A valine near the end of a helix offers an exposed hydrophobic side chain on the surface of phosphoheptose isomerase, the target of this series of nanobody variants. Beside it lie an alanine and a leucine from a second helix, with charged residues and loops around the rim. All structures and outcomes here are computed, so each change in binding is a prediction rather than a measurement.

The target sequence is: MEALETHARWVSETLVSGGRLFFCGNGGSAADAQHLAAEYVVRFERNRRGLSAMALTTDAAVLTAVGNDFGYEQIFARQIEALSSKGDLLILLSTSGLSPNLVAAAQQARTLHVRTIALLGRGGGILRDEVDLPIVVPTDSIARAQEVHLLIGHAVCDLVDTALGEA

The starting nanobody is: EVQLLESGGGEVQPGGSLRLSCAASGFTFSKAVIHWYRQAPGKQREWVSTILVNGWTSYASSVKGRFTISRDNAKNTLYLQMSSLRAEDTAVYYCAKARGGRRIDDSNLYWGQGTLVTVKP

Backbone model:
């Protein structure tokens, strides 16, 4: 509950200060990243202005070019380097917390003063110690972790909509 | 029409305090996110503080611990309590409200006319 509130507070702070939300993850968590970014850009449950968010998991040209030219571990970090600004927020989704491309993205965000939040599973892996706010779902089940990650993501959307009010 | 009218500016000695007010009208104040910005001579406007609808507050690092934002929904008034003022706090202070869901080529914020705070050297 306290971590969920902090997540919502950081998202709200980022958006009202003109910053941007970035989402990334692998596999099913890449789909979750897209899902959650859309909840901000389009709307969650009520009409309101579009909010600045994007998933780093969708541009096949970027993903394949970075993977081919610089290595798969750089596919998210390179986008953070090119697209983010100080004060933006990076949200990483990882059931293992061990994916090298997410660790690299978190490290890149830190050098650029972009805060990081990770939705994690198991014991949180390496990412637990690499991000500013780790939220660990204590399960070895990939499916249950991803289910809870989306539950958390939607709860944050609700809190953020309430915090931002009607524009 | 949205109106934001700042007041409470003036001259103050270093280390002093001032309380700024922003009287708001033309929108549902209690459901709006309201900001303070400031603009020092020759510089760009910079964000100072925000209060969200649910009461959460945030501050620029340069003012954290010295300034306090608050709101009184019954009076449709936003406040900025400033303490431990420094020469670098000298600026015109503006309150600002985000525009609604419509896109226009104009600024994304409604602005007040500003109130000058001068911290004597």
């Amino acid at each position: 509950m306290e971590a969920l509130e902090t997540h919502a507070r950081w998202v709200s702070e980022t958006l009202v200060s003109g910053g941007r939300l970035f989402f990334c993850g692998n596999g099913g968590s890449a789909a979750d990243a897209q899902h959650l970014a859309a909840e901000y850009v389009v709307r969650f449950e009520r009409n309101r202005r579009g909010l600045s968010a994007m998933a780093l998991t969708t541009d096949a040209a970027v993903l394949t070019a970075v993977g081919n030219d610089f290595g798969y571990e750089q596919i998210f970090a390179r986008q953070i380097e090119a697209l983010s600004s100080k004060g933006d927020l990076l949200i990483l989704l990882s059931t293992s917390g061990l994916s090298p491309n997410l660790v690299a993205a978190a490290q890149q965000a830190r050098t650029l003063h972009v805060r990081t939040i990770a939705l994690l599973g198991r014991g949180g892996g390496i990412l637990r110690d690499e991000v500013d706010l780790p939220i660990v779902v204590p399960t070895d089940s990939i499916a249950r972790a991803q289910e809870v990650h989306l539950l958390i993501g939607h709860a944050v959307c609700d809190l953020v909509d309430t915090a931002l009010g009607e524009a | 029409e949205v109106q934001l009218l700042e007041s409470g500016g003036g001259e103050v000695q270093p280390g002093g305090s001032l309380r700024l007010s922003c009287a708001a009208s033309g929108f549902t104040f209690s459901k709006a996110v309201i900001h303070w910005y400031r603009q020092a001579p020759g510089k760009q406007r910079e964000w100072v503080s925000t209060i969200l609808v649910n009461g959460w507050t945030s501050y620029a690092s340069s003012v954290k611990g010295r300034f306090t934002i608050s709101r009184d929904n019954a009076k449709n008034t936003l406040y900025l309590q400033m303490s431990s003022l420094r020469a670098e706090d000298t600026a015109v202070y503006y309150c600002a409200k985000a525009r609604g869901g419509r896109r226009i080529d104009d600024s994304n914020l409604y602005w007040g006319q500003g109130t000058l705070v001068t911290v004597k050297p």

Numbering runs sequentially along each chain and follows no antibody scheme. At the start, the binder's Val33, Thr50 and Leu52 gather around that valine, Val16. CDR2 supplies most of the interface, including a main-chain hydrogen bond from Val53 to the target's Ala163.

The first step, N54W, replaces a CDR2 asparagine that rests against the target's Ala163. The substitution is expected to hurt. The variant cannot be placed reliably on the target, so its contacts are unknown, but an indole may be too bulky for this turn of the loop.

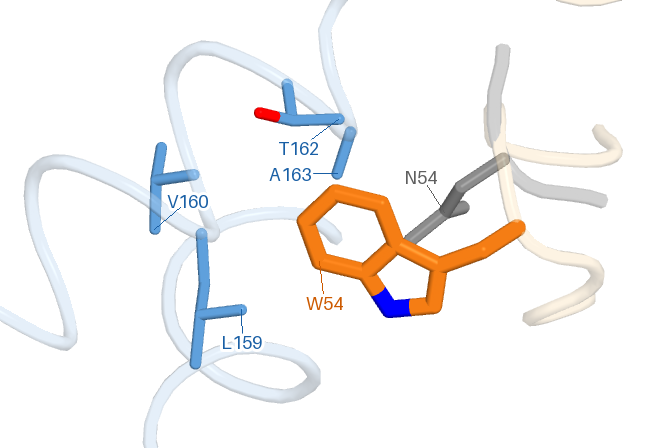
N54W is shown near target residues Thr162 and Ala163, with the old side chain gray, the new one orange and the target's residues blue. The close-ups each come from a single predicted structure, whose polar contacts are dashed; the text goes by what most predictions agree on, which may be fewer bonds.

W56D removes a CDR2 tryptophan that lies across the target's Glu5, Ala8, Arg9 and Ala163 and hydrogen bonds to Glu5. This too is expected to hurt, and no dependable model of the complex emerges. Aspartate probably cannot cover the surface that the ring spans between the two helices, and it would bring negative charge toward Glu5.

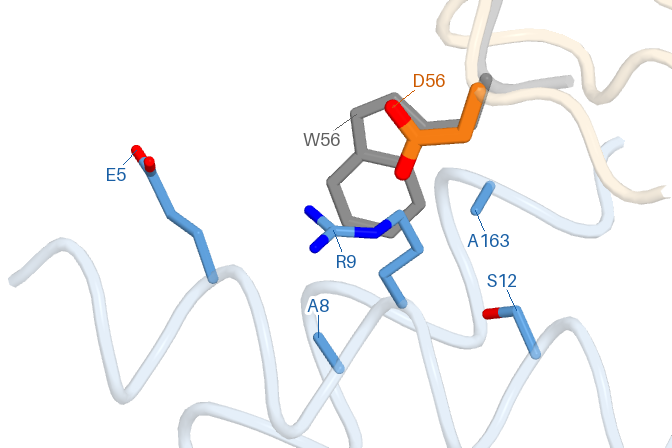
W56D is shown with target residues Glu5, Ala8, Arg9 and Ala163.

The next step pairs S58L in CDR2 with G100S in CDR3. The binder's Ser58 touches the target's Glu13, while Gly100 only grazes the target's Arg49 and Ala167. Predicted binding is about the same, and the starting design is retained. Leu58 reaches target Val16 as well as Glu13, and Ser100 hydrogen bonds to the Ala167 backbone. These gains may be offset as the binder's Leu52 and Val53 lose their packing against Val16 and Ala163, respectively.

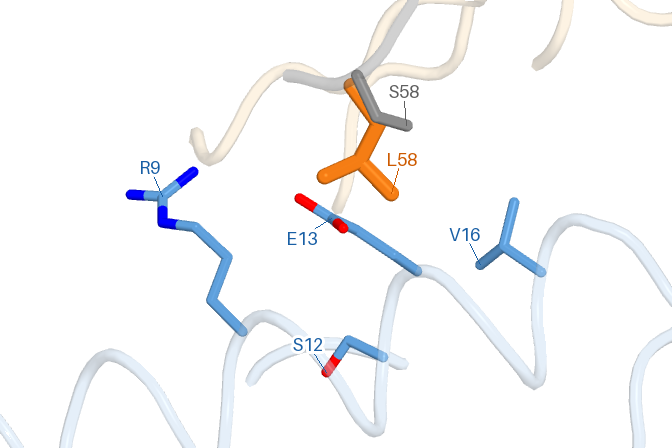
S58L is shown beside target residues Glu13 and Val16.

L52D alters the CDR2 leucine that bridges the target's Val16 and Ala163. The change is expected to hurt, and it leaves the binding geometry uncertain. A likely reason is the cost of stripping water from a carboxylate to set it against nonpolar side chains.

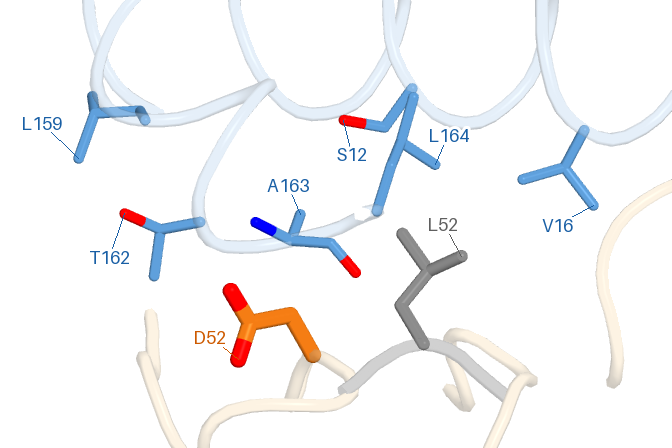
L52D is shown among target residues Val16, Ala163 and Leu164.

S58Y returns to the binder's serine next to target Glu13. This substitution is expected to help, and the variant becomes the best design so far. Tyr58 keeps the Glu13 contact and hydrogen bonds to the backbone of target Arg9. Elsewhere, the binder's Trp56 meets target Ser12, and its Arg103 bonds to the backbone of target Gly18. Tyrosine plausibly suits the helix because its ring can lie along the surface while holding a hydroxyl farther out than serine can.

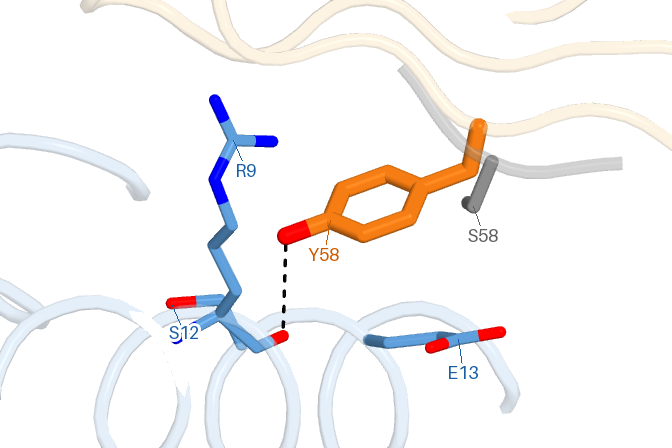
S58Y is shown with target residues Arg9, Ser12 and Glu13.

With Tyr58 carried forward, W56E replaces the tryptophan that now covers the target's Glu5, Ala8, Arg9, Ser12 and Ala163. It is expected to hurt badly, and the model settles on no trustworthy arrangement. Glutamate is longer than aspartate but seems to share its drawbacks, a negative charge and no broad, flat face.

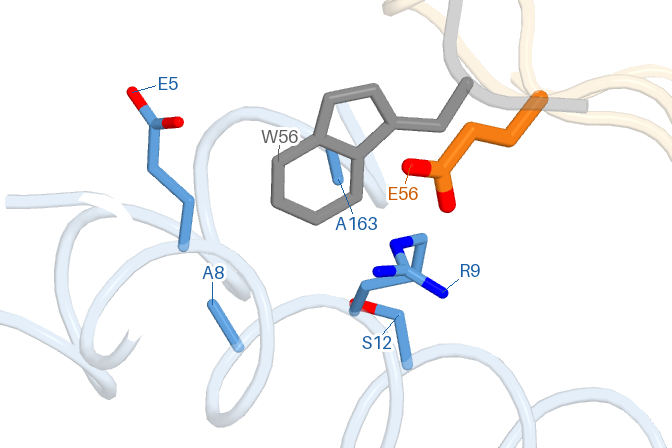
W56E is shown against target residues Glu5, Ala8, Arg9, Ser12 and Ala163.

K97V changes a lysine at the base of CDR3 that makes no lasting contact with the target. It is expected neither to help nor to hurt, and it is not kept. Val97 also stays clear of the target, which may explain the indifference. The bond from binder Arg103 to target Gly18 disappears without evident cost.

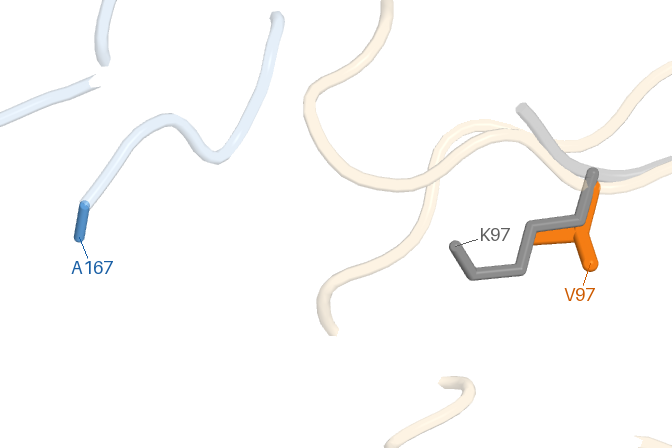
K97V is shown with target residue Ala167.

Y58D exchanges the binder's tyrosine, which engages the target's Arg9 backbone and Glu13, for a short acid. The prediction is that this hurts. Asp58 still touches Glu13, but the tyrosine's hydrogen bond is gone and like charges now sit close together. Both effects probably outweigh a new bond between the backbone of binder Thr57 and target Arg9.

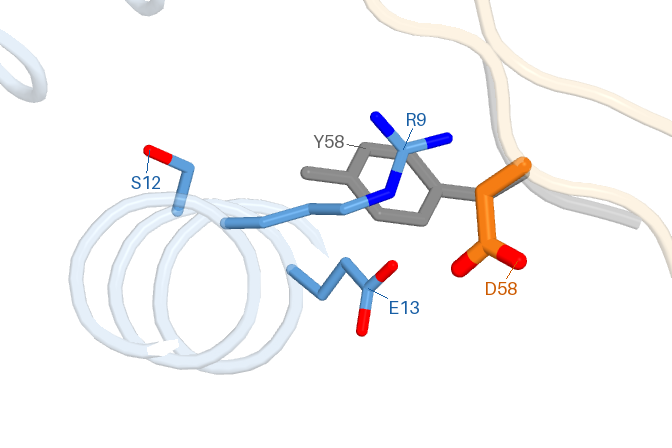
Y58D is shown beside target residues Arg9, Ser12 and Glu13.

In CDR3, R103Q replaces an arginine that leans on the target's Gly18 and hydrogen bonds to its backbone. Glutamine here is expected to hurt. It finds no stable partner, and the neighboring Ile104 loses its hold on target Val16. Since the Gly18 bond vanishes harmlessly in K97V, the wider loss of loop packing may be the better explanation.

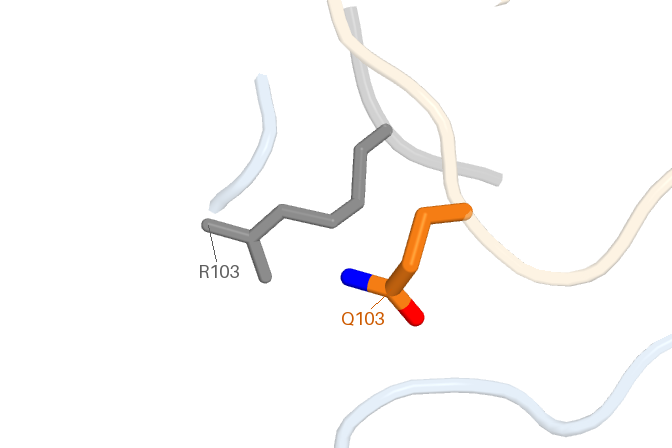
R103Q is shown with the old binder laid onto the new pose and no target residue near enough to draw.

R103N and I104F together change that arginine and the adjacent isoleucine, which sits against the target's Val16 and Ser17. The pair is expected to hurt. Asn103 makes no persistent contact, and Phe104 only brushes the target's Leu15 and Arg49. This stretch of CDR3 appears to lose its grip on the helix end, though the cost cannot be divided between the substitutions.

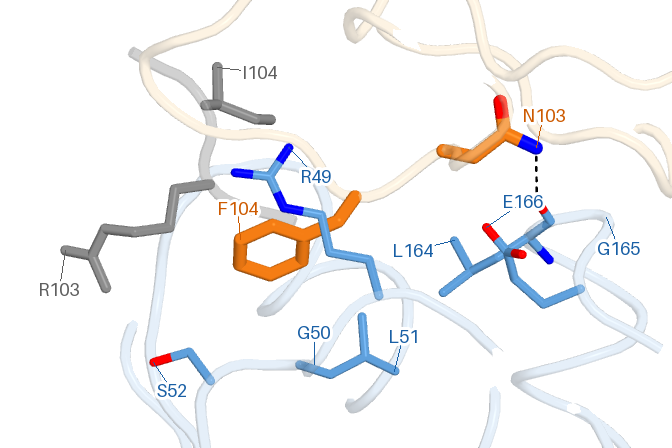
I104F and R103N are shown with target residues Arg49, Leu51 and Leu164, the old binder laid onto the new pose.

Another step combines L52Y with R102M. The binder's Leu52 contacts target Val16 and Ala163, while Arg102 in CDR3 shares a main-chain hydrogen bond with target Gly18 and lies near the like charge of target Arg49. Together the substitutions are expected to hurt severely. No reliable complex is available to show why. Tyrosine may crowd the space that leucine fills, but a contribution from methionine cannot be excluded.

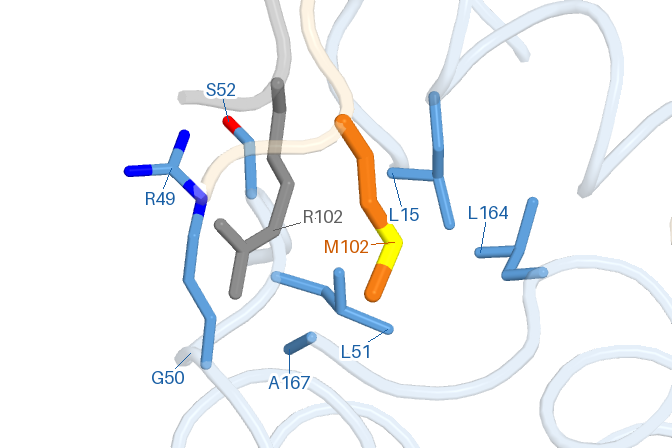
R102M is shown near target residues Leu15, Arg49, Leu51 and Leu164.

I104Q puts a polar side chain in place of the binder's isoleucine on target Val16 and Ser17. Little change in binding is expected, so the S58Y variant remains the best design so far. Gln104 still lies against Val16 and adds a hydrogen bond to its backbone, suggesting that a polar contact can make up for some lost packing at this edge.

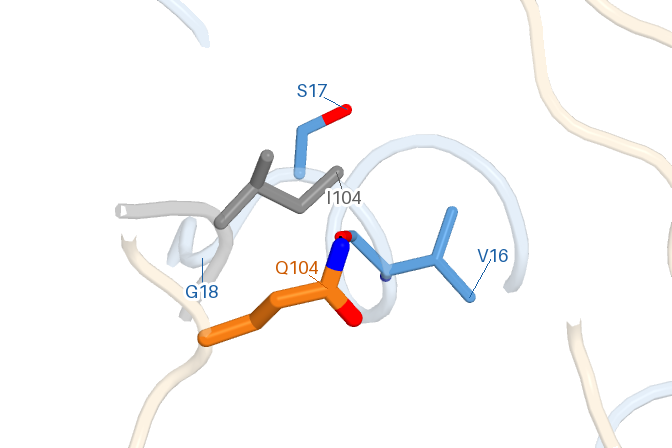
I104Q is shown beside target residues Val16, Ser17 and Gly18.

G100N and I104R change the same isoleucine along with the CDR3 glycine that skims the target's Arg49 and Ala167. The combination is expected to help, and both substitutions join Tyr58 in the best design so far. Asn100 rests on target Leu164 and bonds to its backbone. Arg104 makes a main-chain hydrogen bond with target Gly18 and a salt bridge with target Asp88, although it also approaches the target's positive Arg20.

Neighboring contacts rearrange. The binder's Arg99 meets target Arg49 despite their like charges and its Arg102 reaches target Val16, while its Arg103 and Val33 leave Gly18 and Leu164, respectively. The new polar contacts may seat CDR3 better, but neither substitution can be credited alone.

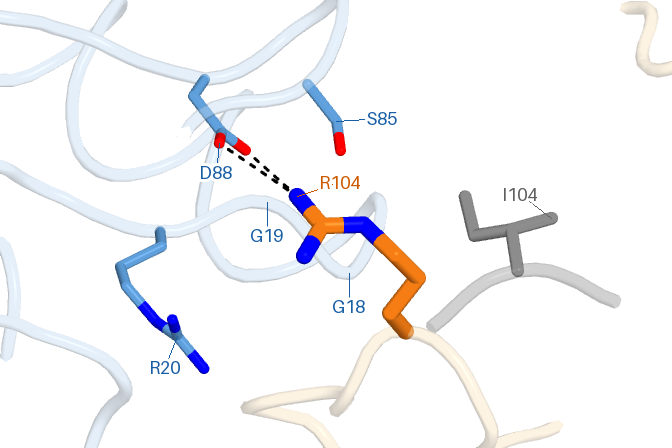
I104R is shown with target residues Gly18, Arg20 and Asp88, the old binder laid onto the new pose.

On this background, Y58Q replaces the CDR2 tyrosine that spans the target's Arg9 backbone and Glu13. It is expected to hurt. Gln58 retains the Glu13 contact but not the hydrogen bond, and the binder shifts, drawing its Val33 and Leu52 off target Val16. A flexible amide apparently cannot stand in for the rigid ring and its hydroxyl.

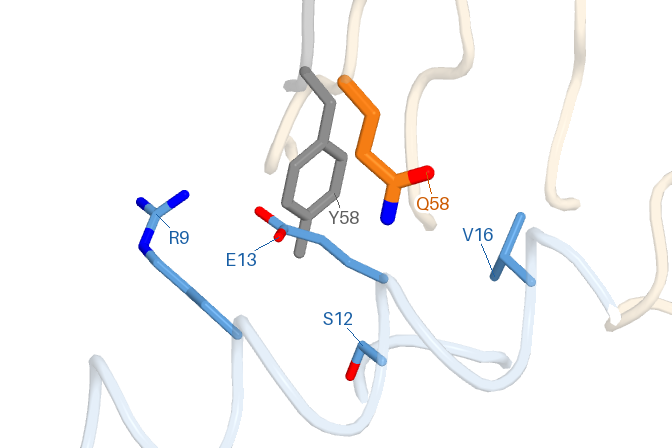
Y58Q is shown with target residues Arg9, Glu13 and Val16.

R102L replaces a CDR3 arginine that now touches target Val16 and forms a main-chain hydrogen bond with target Leu15. The expected effect is neutral, and leucine is not carried forward. Leu102 contacts the target's Val16, Arg49 and Leu164, but as the binder moves, its Val33 parts from Val16 and its Arg99 from Arg49. Packing gained and packing lost may roughly cancel.

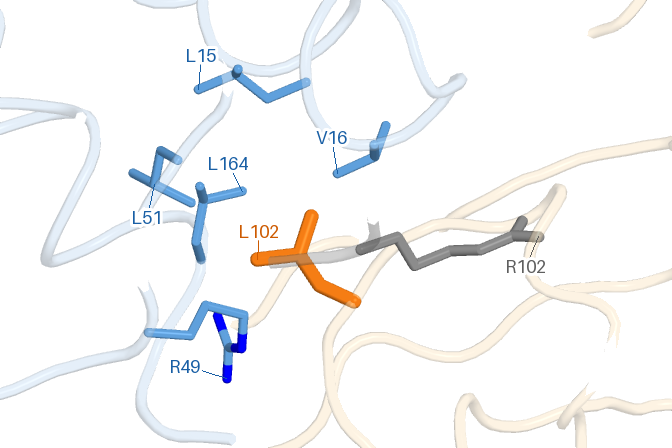
R102L is shown among target residues Val16, Arg49 and Leu164, the old binder laid onto the new pose.

L52F and N54A both fall in CDR2, where Leu52 meets the target's Val16 and Ala163 and Asn54 meets its Thr162 and Ala163. This step is expected to hurt greatly, and the binder's position becomes too uncertain to read contacts from. The result resembles that of the Tyr52 variant and hints that a ring fits poorly here, although neither aromatic substitution is tested alone.

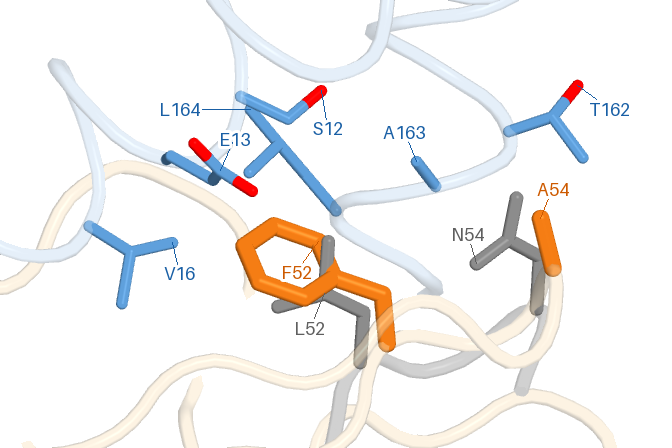
L52F and N54A are shown with target residues Val16, Thr162 and Ala163.

R102F revisits the binder's arginine beside target Leu15 and Val16. Phenylalanine is expected to help greatly, and it is kept. Phe102 nestles among the target's Leu15, Val16, Arg49, Leu51, Leu164 and Glu166. The binder shifts so that its Val33 and Leu52 trade Val16 for Leu164, its Val53 leaves Leu164, and its Asn100 backbone bonds to Arg49. Leucine also removes the positive charge yet brings no predicted gain, so the benefit probably comes from the larger, flat ring filling this mostly hydrophobic pocket.

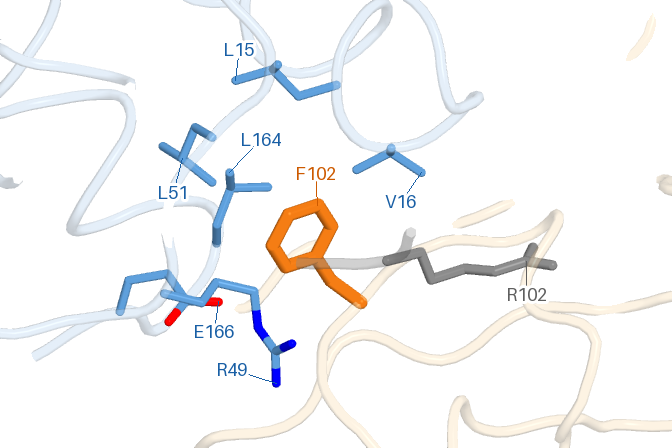
R102F is shown among target residues Leu15, Val16, Arg49, Leu51, Leu164 and Glu166, the old binder laid onto the new pose.

The best design overall carries S58Y, G100N, R102F and I104R. It is predicted to bind far better than the start, and its interface is modelled with confidence.

Its sequence is: EVQLLESGGGEVQPGGSLRLSCAASGFTFSKAVIHWYRQAPGKQREWVSTILVNGWTYYASSVKGRFTISRDNAKNTLYLQMSSLRAEDTAVYYCAKARNGFRRDDSNLYWGQGTLVTVKP

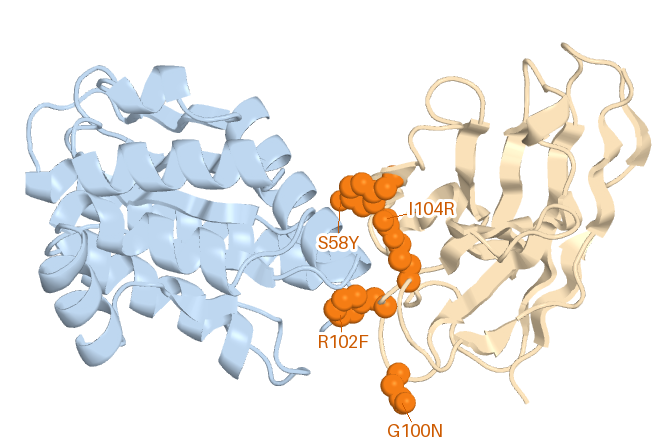
The whole final complex is shown with the target pale blue, the binder pale orange and the side chains that differ from the start as orange spheres.

The predictions favor a binder that covers both target helices with CDR2 and sets an aromatic ring from CDR3, Phe102, into the pocket lined by the target's Leu15, Val16, Leu51 and Leu164. Within CDR2 they favor the broad face of Trp56, the ring and hydroxyl of Tyr58, a moderate aliphatic side chain at Leu52 and a compact one at Asn54, with the Val53 backbone bonded to target Ala163. The binder's positions 100 and 104 accept polar residues. Asn100 and Arg104 are supported only as a pair, and Arg104 ends up against the target's Val16 and Ser17, so its earlier salt bridge appears dispensable.

The predictions argue against acids at binder positions 52, 56 and 58, great bulk at 54 and, less certainly, rings at 52. They also disfavor loosening CDR3 from the end of the target helix unless other contacts take up the loss.